# Shaping an antibody against a YdhG-like domain

This site poses a problem of mixed chemistry. Oily aromatic and methionine side chains lie beside positively charged lysines and arginine, among glycine-rich loops that offer mostly backbone. A binder has to cover the greasy parts without leaving charges or polar groups stranded. The target is a YdhG-like domain-containing protein, and the binder is an antibody Fv.

Target sequence: MKNYAAKTIDEYIAHASKGAQPKLKELRKLIQLTIPEAEESIKWGIPFYMYHGMLGGFSVFKSHISFGLGGPRLSAKLRADLLKKGYETGAKIIQIKFNQKIPTAVIKGILKNQARINKAQKGINK

Starting design: VH: EVKLVESGGGLVAPGGSLKLSCAASGFTFSWYDMSWVRQTPEKRLEWVAYIISSGSYTYYPDTVKGRFTISRDNAKNTLYLQMSSLKSEDTAIYYCIRYFMPLDYWGQGTTLTVSS VL: DVLMTQTPLSLPVSLGDQASISCRSSQTVQEVDGTNYLEWYLQKPGQSPKLLIYRASNRASGVPDRFSGSGSGTDFTLKISRVEAEDLGVYYCFQSLEEPYTFGGGTKLEIK

Backbone model:
Amino acid sequence: MKNYAAKTIDEYIAHASKGAQPKLKELRKLIQLTIPEAEESIKWGIPFYMYHGMLGGFSVFKSHISFGLGGPRLSAKLRADLLKKGYETGAKIIQIKFNQKIPTAVIKGILKNQARINKAQKGINK
Amino acid sequence: EVKLVESGGGLVAPGGSLKLSCAASGFTFSWYDMSWVRQTPEKRLEWVAYIISSGSYTYYPDTVKGRFTISRDNAKNTLYLQMSSLKSEDTAIYYCIRYFMPLDYWGQGTTLTVSS
Amino acid sequence: DVLMTQTPLSLPVSLGDQASISCRSSQTVQEVDGTNYLEWYLQKPGQSPKLLIYRASNRASGVPDRFSGSGSGTDFTLKISRVEAEDLGVYYCFQSLEEPYTFGGGTKLEIK
């Protein structure tokens, strides 16, 4: 029924449509390879990743998956670049259709930048 | 269990300064973003400061920007709010809150009164 | 800033009644993928606020199923199917799509 009923990411993917499952597995593998020390869990009914703070997550919909940022909003420039490549975005999400390639370089960059920000030891003190 | 305990509230004259503290326990503090929310005497809630888990990013609404500074000491599991140029409108109960999309655990609050 | 308007400001009820609280935002709090960044909090007398509903319609852990949230975009509703004494207090809606994140003005649920 609702995705928050899944207790594990394996279960979440298994309950998704057959058309979505390959893309979900591909995105999960990308996140795991990019930040191997990230902790996987289900939060708010979706696969979610922590690495010294919020890293990001993903969710499945009828005709696409969404990669969600754990940190700052997508810049206007990055959203424009993604649109030119055919990806719909929101403030903190990138939509990936089931027949669309994952924008691997962009997602790796987002994950690595968020991991770096999360590990920074000292905040901005004014 | 998640526990957040604010301290440092009190009575301050207009234009004065005060620093609030929040002691955190029951979770890995350095892995969570934090916020301060205040509640006015009229029971209105206002989000006033945000800091990410590492402390490298902060955000403030215009009502307090330039006067309030959120900071954290992850080695001491402590969140801070430095307030300066205080106004009567800053009189409120200040809550220390863990942010994990959404604001999921609230402290019990500490009271600031700004009065001449 | 996103203005969050709650109605009514005060809602007197008898125990066992259904209660309904409205929250309207001045602009959408719905992300392009359909997710509504709207929460409900309950502040019981003498306590700090506690999370009740997240993402418009999902009950937080330990929240009884007599609480339900609904709506999308700019219009949201919290319903309590059978009010109990422990439900009394002030209810706040909250949006976390657009910074600064903002609260509604509150709705006091109280006994007639």

Every structure and binding outcome here is computed, not measured. Numbering runs sequentially along each chain rather than following an antibody scheme. Binder residues are marked heavy or light, and all other numbered residues belong to the target.

## Round 1

What is the expected binding outcome of glutamine in place of heavy Ser54 and aspartate in place of heavy Phe100, relative to the starting design?

Prediction: Likely much impaired. In the starting design, heavy Phe100 rests against Lys43, Trp44, Phe48, Met50 and Met54, while heavy Ser54 hydrogen-bonds to the Ile117 backbone. The variant cannot be placed reliably on the target, so its contacts are unknown. Putting a carboxylate in a largely oily patch is a plausible cause, though the glutamine may contribute. The starting design remains the running best.

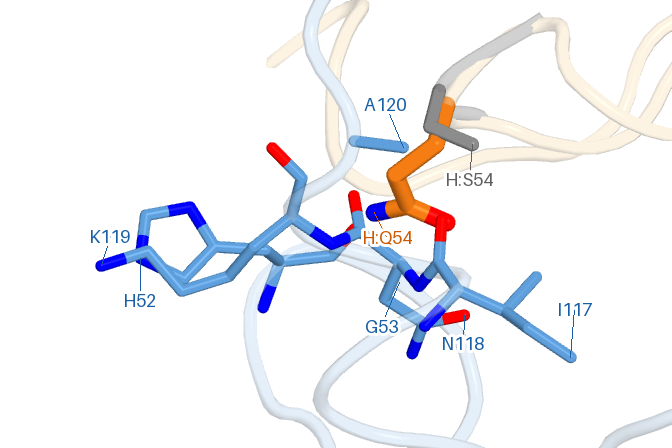
Glutamine in place of heavy Ser54, laid onto the earlier pose near Ile117, Asn118 and Ala120, with the old side chain gray, the new one orange and target residues blue. In every panel, a dashed line is a polar contact in that particular model; the text follows the consensus of the predictions, so the two can differ.

## Round 2

With tryptophan in place of light Val32 and asparagine in place of light Asp33, is the variant a predicted improvement or regression?

Prediction: A large regression. Light Val32 originally lies against Gly90 and Ile93, and light Asp33 against Phe61 and Ile93. Again, no trustworthy bound structure emerges. The indole may be too bulky here, or the lost charge may matter. Both swaps are dropped.

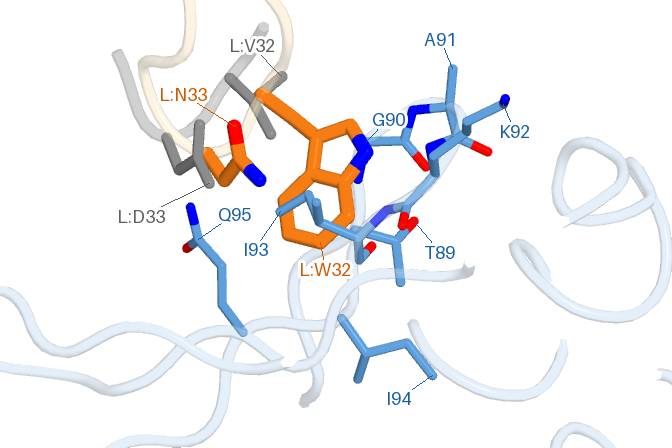
Tryptophan and asparagine in place of light Val32 and Asp33, laid onto the earlier pose near Gly90, Ile93 and Gln95.

## Round 3

Can a variant with glutamate in place of heavy Asp104 out-bind the running best in the model?

Prediction: Yes, it can. The aspartate has no consistent contact with the target, whereas the glutamate reaches Trp44. Its extra methylene probably lets it lean on the indole while keeping a negative charge near Lys43. Elsewhere, heavy Asp33 meets Met54 and heavy Ser56 meets Lys122. This variant becomes the running best.

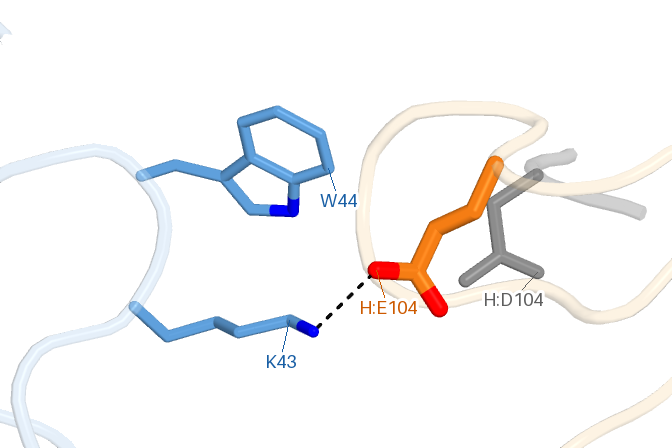
Glutamate in place of heavy Asp104, with Lys43 and Trp44.

## Round 4

Do isoleucine in place of heavy Tyr50 and valine in place of heavy Pro102 disrupt the modelled association?

Prediction: No, association is promoted. The tyrosine only grazes Met54, and the isoleucine makes no lasting contact. The valine sits against Trp44, as the proline does. Heavy Met101 picks up contact with Trp44, while heavy Asp33 and heavy Tyr99 lose Met54. Removing the proline may let the CDR-H3 loop settle around the indole, but neither swap is tested alone. Both are carried forward.

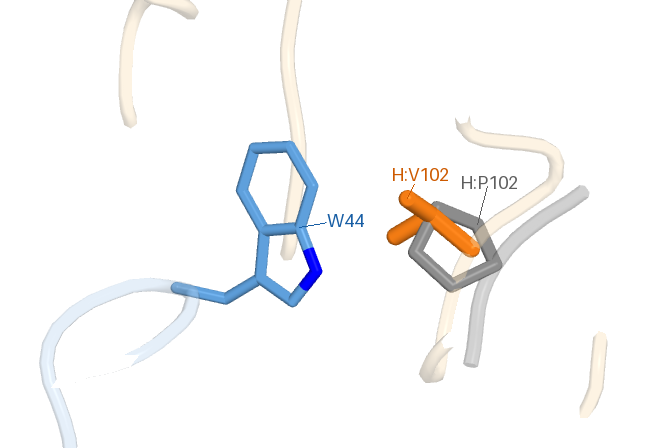
Valine in place of heavy Pro102, with Trp44.

## Round 5

Say we put methionine in place of heavy Trp31. Is a gain, a loss or no real change in binding expected?

Prediction: No real change. The tryptophan spans Glu39, Met50, Tyr51 and His52, while the methionine keeps only Met50 and His52. The indole's wider reach therefore seems to add little. The running best keeps its tryptophan.

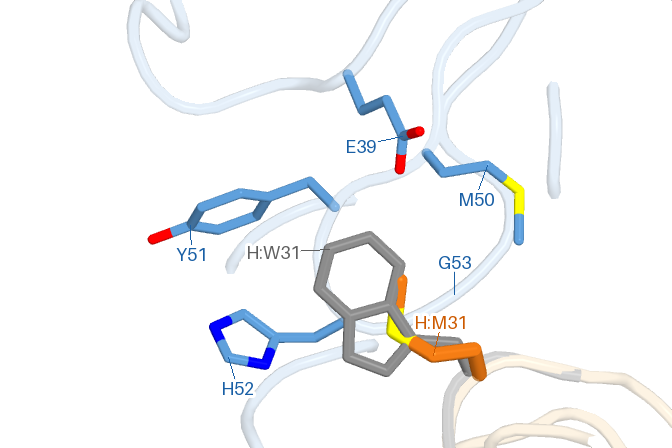
Methionine in place of heavy Trp31, with Glu39, Met50, Tyr51 and His52.

## Round 6

Do glycine in place of heavy Ser54 and glutamate in place of light Asp33 make a better predicted binder?

Prediction: No, a worse one. The glycine keeps a backbone hydrogen bond with Lys122 but gives up the serine's contact with Asn118. The glutamate retains the aspartate's hydrogen bond to Ser66 and adds bonds to His64 and Gln95. However, light Glu31 loses Gly90 and light Val32 loses Ile93. The longer acid may displace its own loop, or the glycine may loosen CDR-H2. Extra hydrogen bonds do not guarantee a better design, and neither swap is kept.

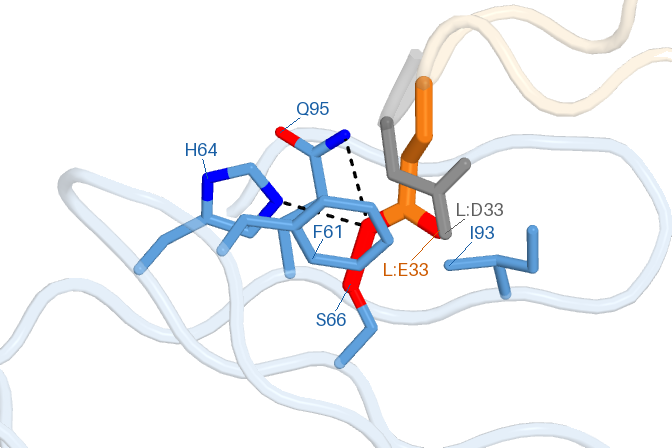
Glutamate in place of light Asp33, with Phe61, His64, Ser66, Ile93 and Gln95.

## Round 7

How is binding expected to compare with the running best given tyrosine in place of both heavy Trp31 and heavy Ile52?

Prediction: Likely improved. Heavy Tyr31 keeps Met50 and His52, trading Glu39 and Tyr51 for Gly53. Where the isoleucine only brushes Ile117, heavy Tyr52 lies against Gly71 and Pro72 and hydrogen-bonds to the Gly71 backbone and Lys92. Heavy Met101 shifts from Phe48 to Met54. A flat ring with a polar tip plausibly suits these glycine-containing loops, though the credit cannot be divided. Both tyrosines join the running best.

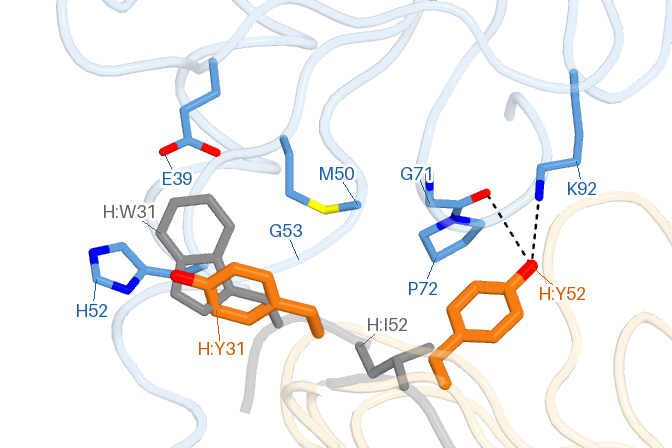
Tyrosines in place of heavy Trp31 and Ile52, with Met50, His52, Gly53, Gly71, Pro72 and Lys92.

## Round 8

Do aspartate in place of heavy Ser30 and lysine in place of heavy Glu104 amount to an improvement or a regression in computed binding?

Prediction: A large regression. In the running best, heavy Glu104 forms a salt bridge with Lys43. The lysine still touches Trp44 but cannot make that bridge, and it brings positive charge toward a positive partner. The aspartate gains a backbone hydrogen bond to Gln121, which the serine only skims. Charge reversal is the likelier culprit, although it is not isolated. Both swaps are discarded.

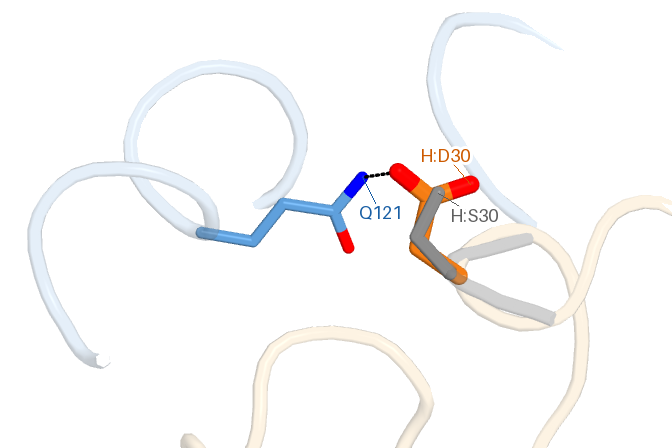
Aspartate in place of heavy Ser30, with Gln121.

## Round 9

Is a variant with glutamate in place of light Tyr101 predicted to out-bind the running best?

Prediction: No, it ties. Neither side chain holds a contact with the target, and the only addition is light Asp33 touching His64. An extra acid apparently offers little when it engages no partner, even on a site with several positive charges. The running best is unchanged.

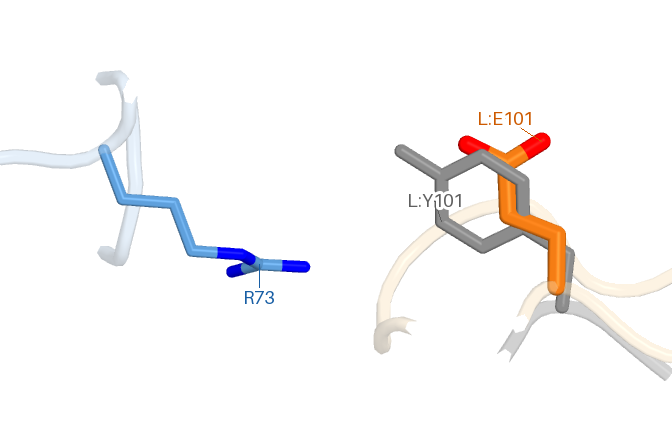
Glutamate in place of light Tyr101, with Arg73.

## Round 10

Are phenylalanine in place of heavy Tyr31 and serine in place of light Tyr54 expected to disrupt association?

Prediction: Yes, association is disrupted. The phenylalanine keeps the same partners, Met50, His52 and Gly53. The serine, however, hardly reaches Trp44, which light Tyr54 presses against. Heavy Phe100 exchanges its backbone hydrogen bond to Trp44 for a packing contact, and heavy Tyr32 loses Met50. The contacts point toward the missing light-chain ring, without clearing the phenylalanine. Neither swap is kept.

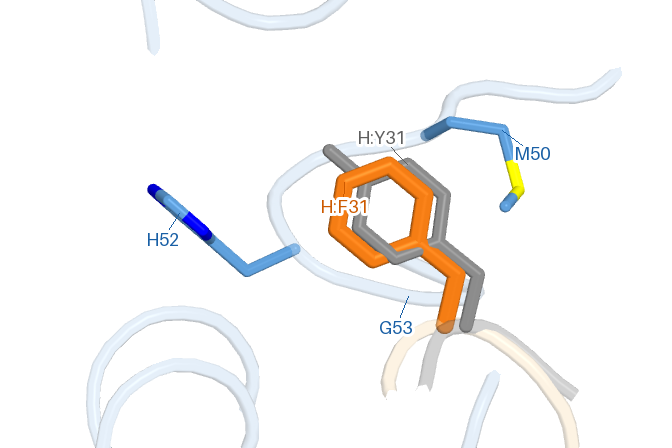
Phenylalanine in place of heavy Tyr31, with Met50, His52 and Gly53.

## Round 11

Suppose we put glycine in place of light Tyr54. Does the model give a gain, a loss or no real change?

Prediction: A loss. Contact with Trp44 nearly vanishes at this position, and heavy Phe100 again loses its backbone hydrogen bond. New bonds from light Asn58 to the Trp44 backbone and from the light Val32 backbone to Gln95 do not compensate. This lone swap shows that the framework tyrosine matters to the prediction, probably by holding Trp44 against CDR-H3. The tyrosine stays.

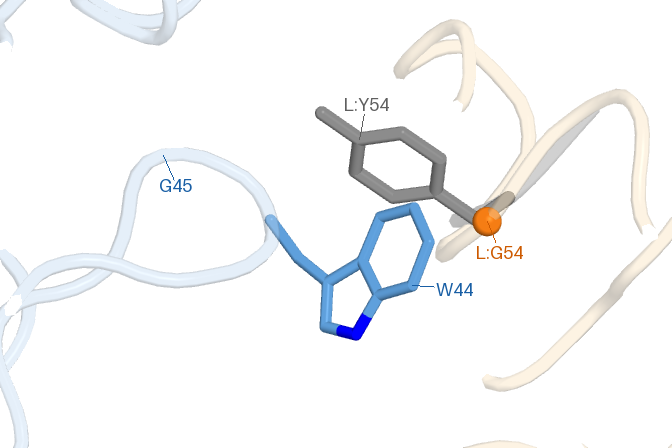
Glycine in place of light Tyr54, with Trp44 and Gly45.

## Round 12

With serine in place of both heavy Tyr52 and light Gly34, is this expected to be a better binder?

Prediction: No, it is about the same. Neither serine holds on to the target, so the tyrosine's contacts with Gly71, Pro72 and Lys92 disappear, as does the glycine's faint touch on Phe61. Heavy Gly55 gains a backbone hydrogen bond with Lys122, which may compensate. The tie cautions against crediting round 7 to heavy Tyr52 alone. The running best stands.

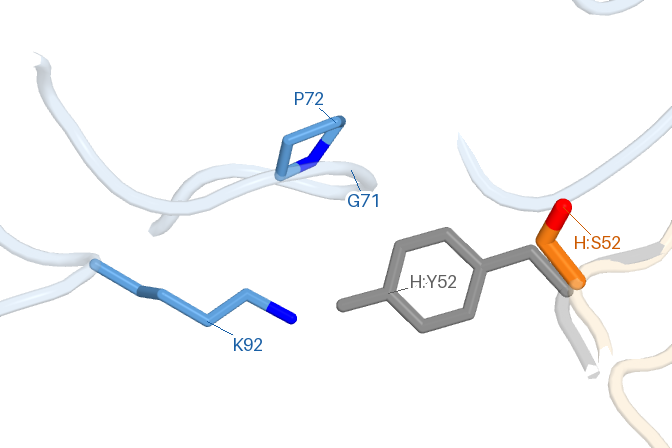
Serine in place of heavy Tyr52, with Gly71, Pro72 and Lys92.

## Round 13

What binding outcome is expected for arginine in place of heavy Ser56 and leucine in place of light Val32?

Prediction: Likely impaired relative to the running best. The serine only skims Ile117, and the arginine merely skims Ile117 and Ala120. The leucine adds Gly90 and Gln95 to the valine's contacts with Glu88 and Thr89, while light Asp33 loses its packing against Ser66. Crowding or an unpartnered positive charge could be responsible, but the contacts do not settle it. Both swaps are dropped.

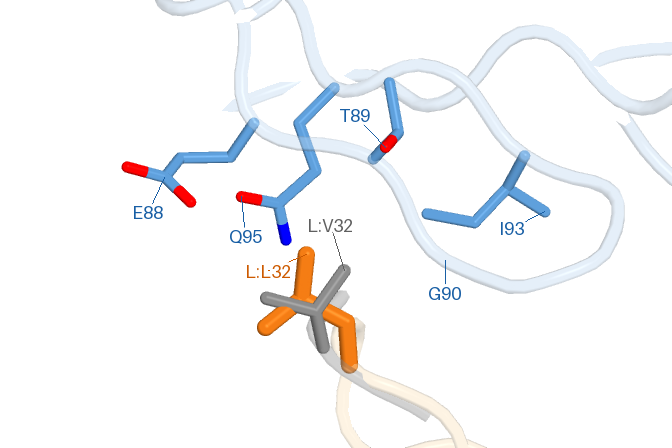
Leucine in place of light Val32, with Glu88, Thr89, Gly90, Ile93 and Gln95.

## Round 14

Is histidine in place of heavy Asp33 a predicted improvement or regression over the running best?

Prediction: An improvement. The aspartate has no persistent contact, whereas the histidine lies against Met54 and hydrogen-bonds to the Gly70 backbone. Imidazole offers both a flat face and a hydrogen-bond donor, which probably suits this spot better than a carboxylate. Nearby, heavy Met101 moves from Met54 to Phe48, heavy Phe100 loses Met50, and a like-charge approach between heavy Arg98 and Lys43 disappears. The histidine is kept.

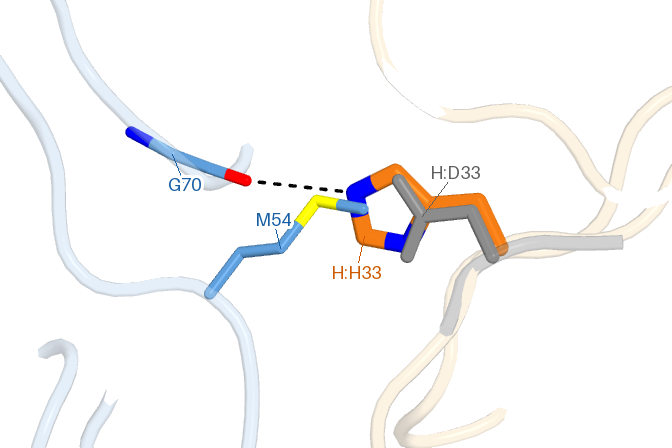
Histidine in place of heavy Asp33, with Met54 and Gly70.

## The best design and what the target wants

The round 14 design is the best overall, with far better predicted binding than the start and a confidently modelled interface. It carries heavy Tyr31, His33, Ile50, Tyr52, Val102 and Glu104, and an unchanged light chain.

Final design: VH: EVKLVESGGGLVAPGGSLKLSCAASGFTFSYYHMSWVRQTPEKRLEWVAIIYSSGSYTYYPDTVKGRFTISRDNAKNTLYLQMSSLKSEDTAIYYCIRYFMVLEYWGQGTTLTVSS VL: DVLMTQTPLSLPVSLGDQASISCRSSQTVQEVDGTNYLEWYLQKPGQSPKLLIYRASNRASGVPDRFSGSGSGTDFTLKISRVEAEDLGVYYCFQSLEEPYTFGGGTKLEIK

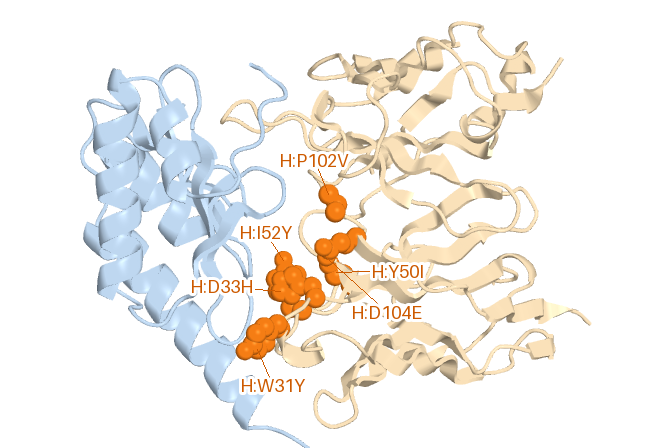
The whole final complex, with the target pale blue, the binder pale orange and the side chains that differ from the start as orange spheres.

The predictions favor surrounding Trp44 with nonpolar surface, supplied by heavy Met101 and Val102 and light Leu51 and Tyr54. Heavy Phe100 offers a ring to Phe48 and Met54 and a backbone hydrogen bond to Trp44. Glutamate is favored over aspartate at heavy 104, although its salt bridge to Lys43 is absent from the final model. Single swaps support this glutamate, the ring at light 54 and the histidine at heavy 33, which joins Met54 to the Gly70 backbone.

Around this core, heavy 31 accepts methionine or an aromatic ring against Met50 and His52, and heavy 52 appears tolerant. The light chain supplies acids with specific partners: light Glu31 at the Ala91 backbone, light Asp33 at Ser66 and light Glu99 at Arg73.

The predictions argue against shrinking light Tyr54. More tentatively, since these swaps come in pairs, they discourage an acid at heavy 100, positive charge at heavy 104 or 56, replacing heavy Ser54, and larger side chains at light 32 or 33.